Client: The target is acylphosphatase from unclassified Candidatus Peregrinibacteria: MPAYKLKIHGKVQGVFYRDFARKQAEALDISGWAKNDSDGTVTAYIQGEEDKIDYFLVLLWSGPEASKVQNIQKEPSVEDPMITLFEIRYD

The starting nanobody, numbered sequentially rather than by an antibody scheme, is: QVQLVESGGGLVQAGGSLRLSCAASGITFSSSIMAWYRQDPGKQRALVARISTSGRTYYDDSVKGRFTISRDNAKNTVHLQMNSLKPEDTAVYYCNAFDLLPIQMYWGQGTQVTVSS

Predicted complex (target, then binder):
């Protein structure tokens, strides 16, 4: 199953971005996590079907109403079978 | 410079057909998800149809069976064939590109579709 690590730049903290991401991931059967980083970005790990991941990226780019995404970096990663849900992480 | 240029909109009678076209330049078309959105007056843009990089299609339930999205990677175009048009299909239709390399979203200027009863 494809897996990726994302770094999301912009107005993405303090705007319910990670909660938005979790809701969209649940609808698309995407597992992983999202966390706020100290540099103001959101880091995420995602795994799922490739076409669902591609559409998840469309949704992440749009984001919740209060957000303003400027850039998303996507890097290949390794599947982790122990991760079965999408969680918000706090460190 | 990225450009998405829509064409094919206009006025049509209910039950009629239109074919929208979108010509894309300045993007890596083969790595882009292409889509059509529409916007009713006073509302947000809503997805009508999308087509993945591999050609898999998705449609809003309100247009399923009536509209067909297609892409031509050789010509960098995406099309929306709209059949059995209804007055509620009246909207501005926007071409949308979501490039995966690099990750970026682009919009066209929109084309008006008006369906009269």
């Amino acid at each position: 199953m494809p897996a990726y690590k994302l770094k999301i730049h912009g107005k993405v903290q303090g705007v319910f971005y990670r909660d938005f991401a979790r809701k969209q991931a649940e609808a698309l059967d995407i597992s992983g996590w999202a966390k706020n980083d100290s540099d103001g970005t959101v880091t995420a790990y995602i795994q799922g079907e490739e076409d669902k991941i591609d559409y998840f990226l469309v949704l992440l780019w749009s984001g919740p109403e209060a957000s303003k995404v400027q850039n998303i970096q996507k890097e290949p990663s390794v599947e982790d079978p122990m991760i079965t849900l999408f969680e918000i992480r706090y460190d | 410079q990225v450009q998405l240029v829509e064409s094919g909109g206009g006025l049509v009678q209910a039950g009629g057909s239109l074919r929208l076209s979108c010509a894309a330049s300045g993007i890596t078309f083969s790595s882009s998800i292409m889509a059509w959105y529409r916007q009713d007056p006073g509302k947000q843009r809503a997805l009508v149809a999308r087509i993945s990089t591999s050609g898999r299609t998705y449609y809003d339930d309100s247009v399923k069976g009536r509209f067909t999205i297609s892409r031509d990677n050789a010509k960098n175009t995406v099309h929306l064939q709209m059949n059995s048009l209804k007055p509620e299909d009246t909207a501005v239709y926007y071409c949308n590109a979501f490039d995966l390399l690099p990750i970026q979203m682009y919009w066209g200027q929109g084309t008006q579709v008006t369906v009269s009863s």

Consultant: Every structure and change in binding here is a computational prediction, not an experimental observation.

Client: What does the first trial, I33L/F98L/L100Y, do?

Consultant: It ranks far lower than the start. Originally, binder Phe98 rests against the target's Leu57, Val58 and Trp61, while binder Ile33 and Leu100 touch target Asp54. The variant has no reliable pose. Leucine may cover that hydrophobic patch less well than an aromatic ring, but no mutation is isolated.

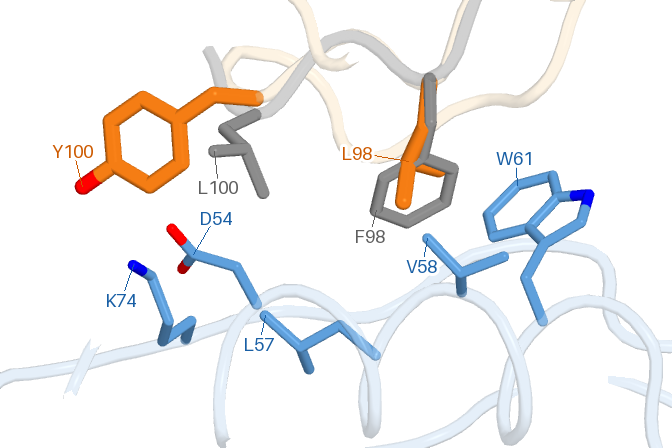
F98L/L100Y overlaid on the earlier pose near target Asp54 and Trp61, with old side chains gray, new ones orange and target residues blue. Here and below, any dashes link polar atoms that lie close in one sampled model; the discussion ignores those that don't recur across predictions.

Client: And I33F/Y58F/L100R?

Consultant: The modelled interface deteriorates sharply, leaving no dependable placement. Binder Tyr58 has no steady contact to lose, so I suspect crowding from the larger side chains at 33 and 100, beside target Asp54.

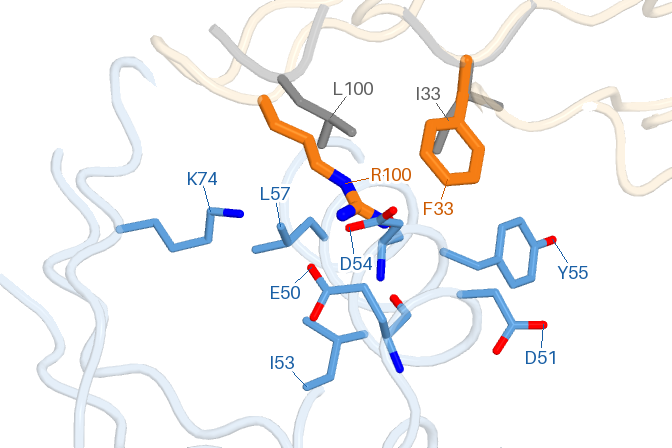
I33F/L100R overlaid on the earlier pose, around target Asp54 and Tyr55.

Client: How does R50Q/F98L/L100T fare?

Consultant: Far below the start, with an uncertain pose. In the starting design, binder Arg50 lies against target Tyr55. Shortening it while shrinking binder Phe98 and Leu100 could remove packing all along this target helix.

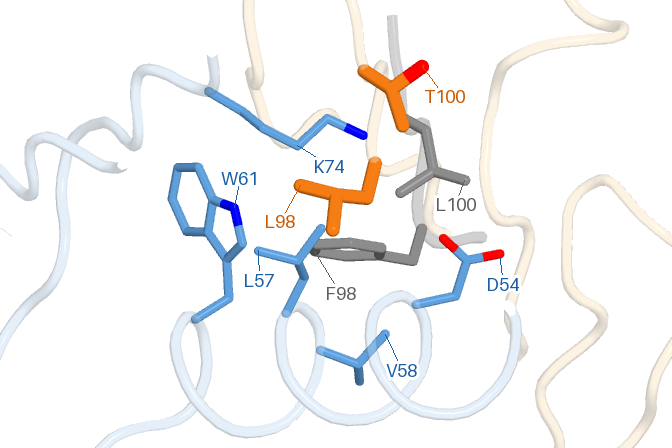
F98L/L100T beside target Asp54, Leu57, Val58 and Trp61.

Client: What about R50Y/R56G/F98W?

Consultant: This also ranks far lower and cannot be placed confidently. Glycine cannot keep binder Arg56's salt bridge to target Asp51, and the new rings may fit poorly against target Tyr55 and Trp61.

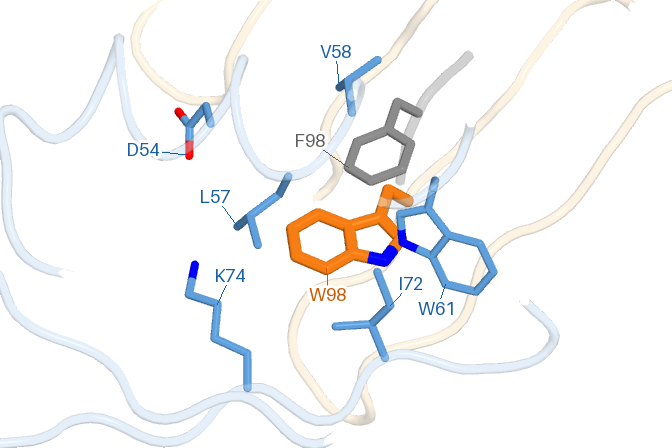
F98W among target Leu57, Val58 and Trp61.

Client: What happens with I33V/T53K/G55D?

Consultant: The modelled interface improves, and all three mutations are carried forward. In CDR2, Thr53 has no steady contact, whereas Lys53 forms salt bridges with target Glu50 and Asp54. Binder Val33 keeps target Asp54 and adds Val58, and binder Ser52 and Ser54 gain hydrogen bonds to target Asp51. Binder position 55 stays out of contact. A long, positive side chain reaching two carboxylates is a plausible explanation, though the credit cannot be divided.

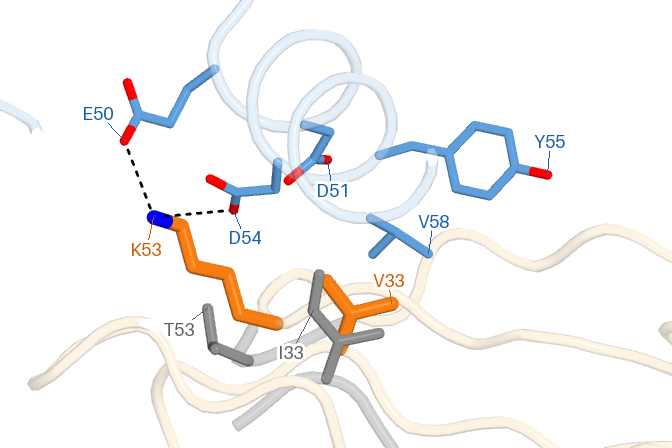
I33V/T53K with target Glu50, Asp51, Asp54 and Val58.

Client: On that design, what does S31A/S54T/L101I do?

Consultant: The ranking is essentially unchanged, so the mutations are not kept. Binder Thr54 retains a hydroxyl and, like serine, hydrogen-bonds to target Asp51. Binder positions 31 and 101 make no lasting contact before or after.

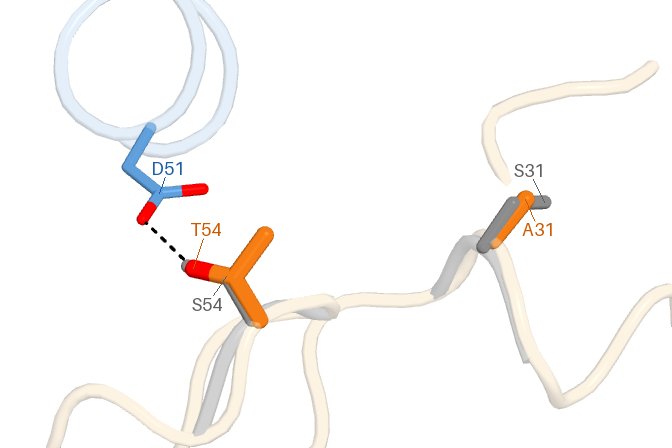
S54T/S31A shown with target Asp51.

Client: And S52K/F98W/I103M?

Consultant: It ranks far lower than the best design so far, without a trustworthy pose. Binder Ser52 sits against target Asp51, where lysine may be too long despite its complementary charge. The other mutations could disturb CDR3 packing, including Ile103's contacts with target Trp61, Ile72 and Lys74.

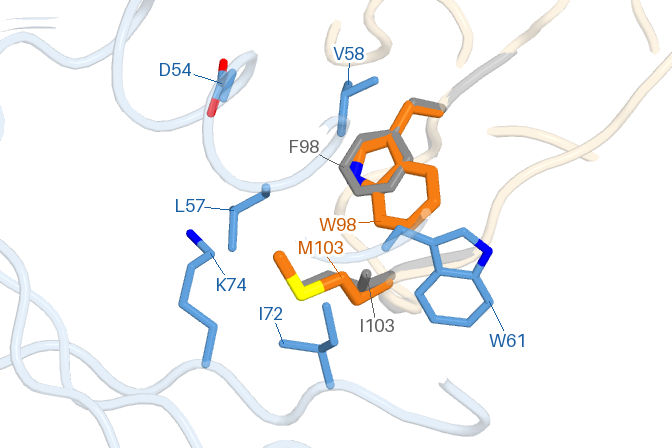
F98W/I103M overlaid on the earlier pose, near target Trp61, Ile72 and Lys74.

Client: What comes of V33L/R50Y/M105W?

Consultant: A large deterioration of the modelled interface, despite new contacts. Binder Leu33 keeps valine's partners, and Trp105 touches target Ser62 as well as Trp61. Binder Tyr50 meets target Tyr55 and Val58 but lacks arginine's hydrogen bond to Tyr55. Meanwhile, binder Ser52 loses target Asp51, and binder Lys53 loses its salt bridge to Glu50. The added bulk seems to displace the polar network, which extra packing does not make up for.

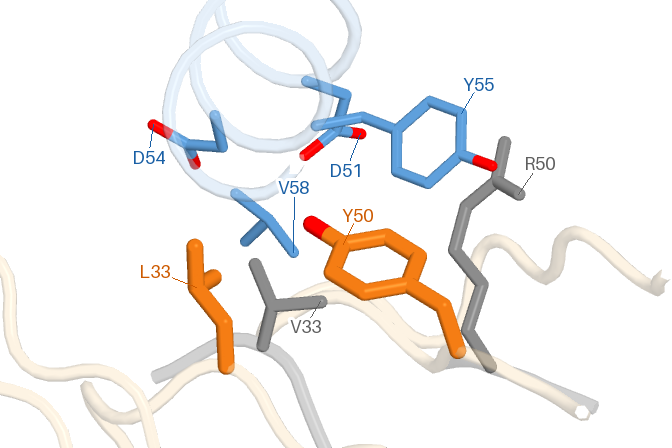
R50Y/V33L beside target Asp54, Tyr55 and Val58.

Client: How about V33Y/R50L/K53Y?

Consultant: That ranks far lower, and its pose is unresolved. Tyrosine cannot replace binder Lys53's charge at target Glu50 and Asp54, and a leucine side chain cannot hydrogen-bond to target Tyr55. A ring at binder position 33 may also crowd the helix.

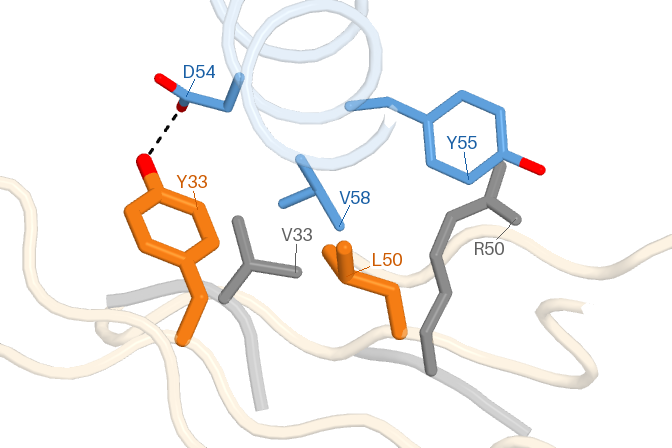
V33Y/R50L with target Asp54, Tyr55 and Val58.

Client: Where does V33I/K53T/R56K land?

Consultant: Lower than the best design so far. Binder Thr53 only grazes target Asp54, giving up both salt bridges. Binder Arg56 bridges target Glu49 and Asp51, but Lys56 merely brushes Asp51, suggesting that charge alone may not replace arginine's broad guanidinium group. Binder Ile33 also loses target Val58, and binder Ser52 lets go of Asp51.

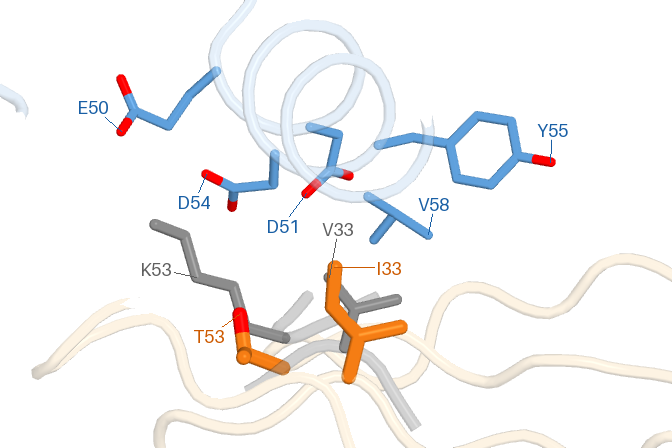
V33I/K53T near target Glu50, Asp54 and Val58.

Client: And V33W/F98M/M105V?

Consultant: The modelled interface deteriorates greatly, with no credible pose. Binder Phe98 and Met105 both lean on target Trp61, so removing the ring from one and shortening the other may loosen that cluster. Tryptophan may also overfill valine's space.

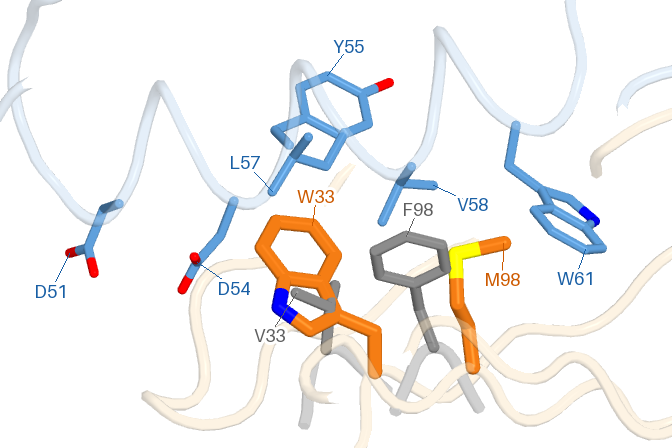
F98M/V33W around target Asp54, Val58 and Trp61.

Client: What does S54T/L101I/P102R give?

Consultant: It ranks higher and becomes the best design so far. Binder Thr54 keeps the hydrogen bond to target Asp51, positions 101 and 102 have no steady contact either way, and binder Ile103 loses target Trp61. Since S54T/L101I makes little difference alongside S31A, P102R is the likely contributor, but the contacts do not explain the gain. Altered loop flexibility or longer-range attraction to the acidic surface are only possibilities.

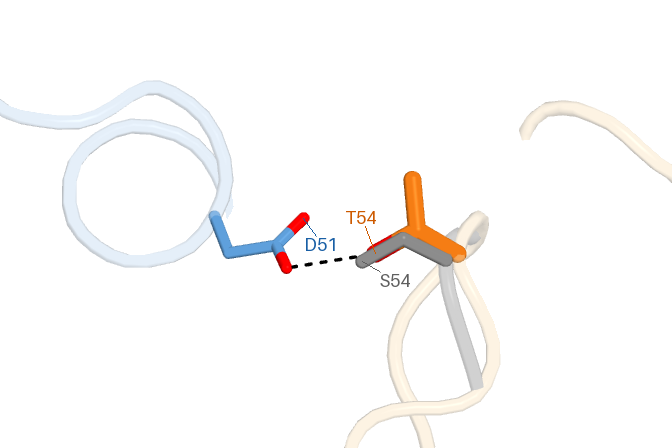
S54T beside target Asp51.

Client: From there, what about V33I/K53T/R102P?

Consultant: It ranks far lower. Binder Thr53 makes neither of lysine's salt bridges, Ile33 touches target Asp54 instead of Val58, and binder Ser52 loses its hydrogen bond to target Asp51. Binder Ile103 regains target Trp61, evidently without compensating. Both trials containing V33I/K53T lose that Ser52 bond, so Val33 and Lys53 together may help seat CDR2.

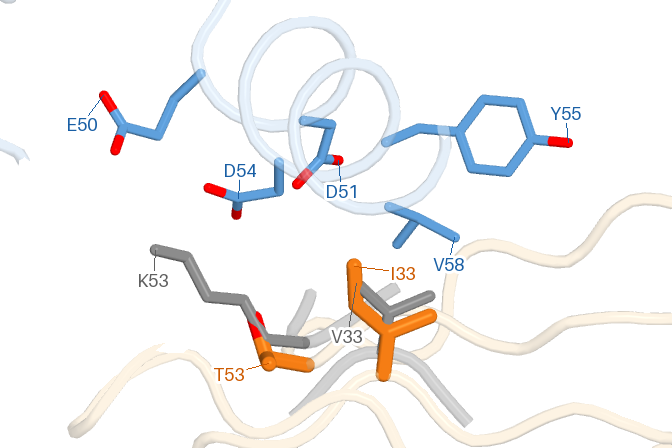
V33I/K53T with target Glu50, Asp51, Asp54 and Val58.

Client: How does V33H/S52Y/F98W do?

Consultant: The modelled interface deteriorates severely, and no placement is convincing. All three binder side chains grow where the existing ones already touch the target, at Val58, Asp51 and the patch around Trp61, so crowding is a reasonable guess.

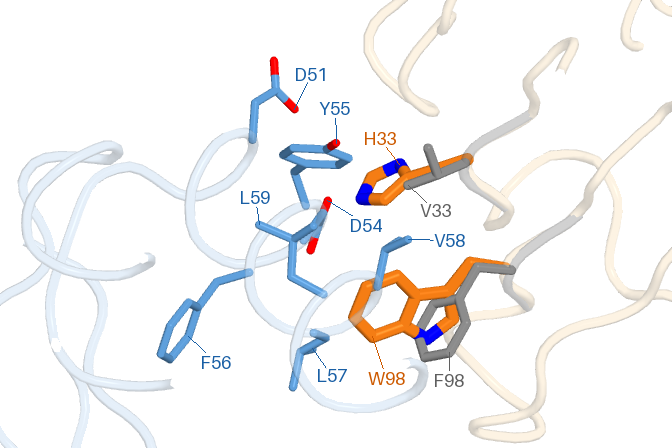
F98W/V33H overlaid on the earlier pose, near target Asp54, Leu57 and Val58.

Client: And S52Y/F98W/I103W?

Consultant: Far lower in the ranking, again with an uncertain pose. Tyrosine's hydroxyl probably reaches too far to reproduce binder Ser52's bond to target Asp51. Two tryptophans may also be too much for CDR3, where Ile103 already meets target Ile72 and Lys74.

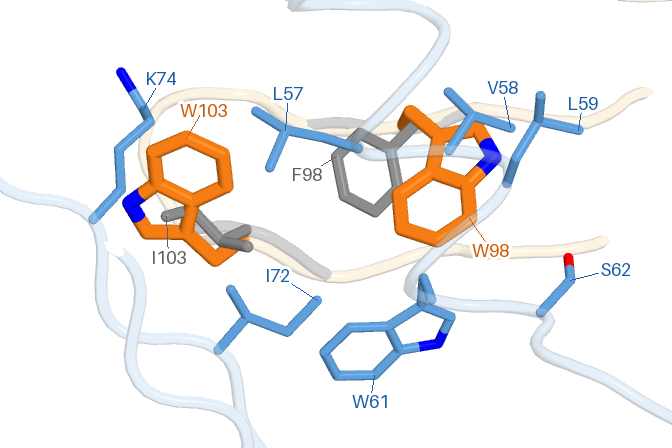
I103W/F98W overlaid on the earlier pose, by target Trp61, Ile72 and Lys74.

Client: What about V33R/T54S/F98W?

Consultant: It ranks far lower and lacks a reliable pose. Serine at binder position 54 bonds to target Asp51 in an earlier design, so suspicion falls on the other mutations. Arginine may suit target Val58 poorly, and tryptophan may not fit where binder Phe98 does.

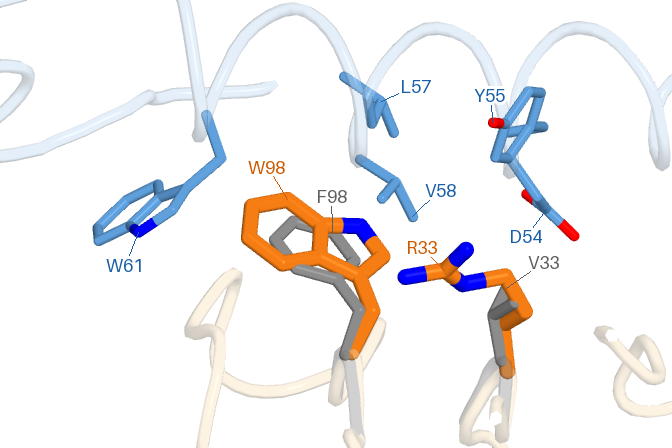
F98W/V33R around target Asp54, Val58 and Trp61.

Client: Which design is best overall?

Consultant: The one carrying I33V/T53K/S54T/G55D/L101I/P102R, which ranks far higher than the start and has a confidently predicted interface: QVQLVESGGGLVQAGGSLRLSCAASGITFSSSVMAWYRQDPGKQRALVARISKTDRTYYDDSVKGRFTISRDNAKNTVHLQMNSLKPEDTAVYYCNAFDLIRIQMYWGQGTQVTVSS

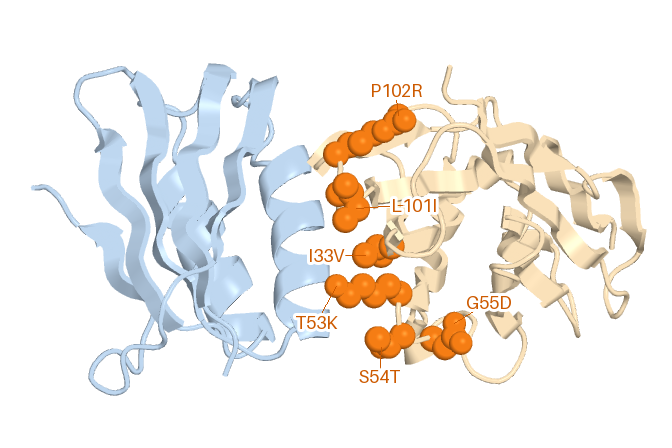
The final complex, with the target pale blue, the binder pale orange and side chains that differ from the start as orange spheres.

Client: So what does this target want from a binder?

Consultant: At the target's acidic patch, the predictions favor positive charges and small hydroxyl groups in CDR2. Binder Lys53 pairs with target Glu50 and Asp54, and binder Arg56 with target Glu49 and Asp51. Binder Ser52 and either serine or threonine at 54 hydrogen-bond to that same Asp51.

Farther along the helix, they favor close packing: a compact binder Val33 against target Val58, Arg50 against target Tyr55, Leu100 against target Asp54, and Phe98 across target Leu57, Val58 and Trp61. Binder Gln104 and Met105 also meet Trp61, while Ile103 reaches the target strand at Ile72 and Lys74. Binder Arg102 appears helpful without a steady contact.

The predictions argue against removing the CDR2 positive charges, replacing Arg50 or Phe98, or putting bulky side chains at 33 and 52. Every trial doing so ranks lower, although these mutations always come in combinations, so each individual penalty remains an inference.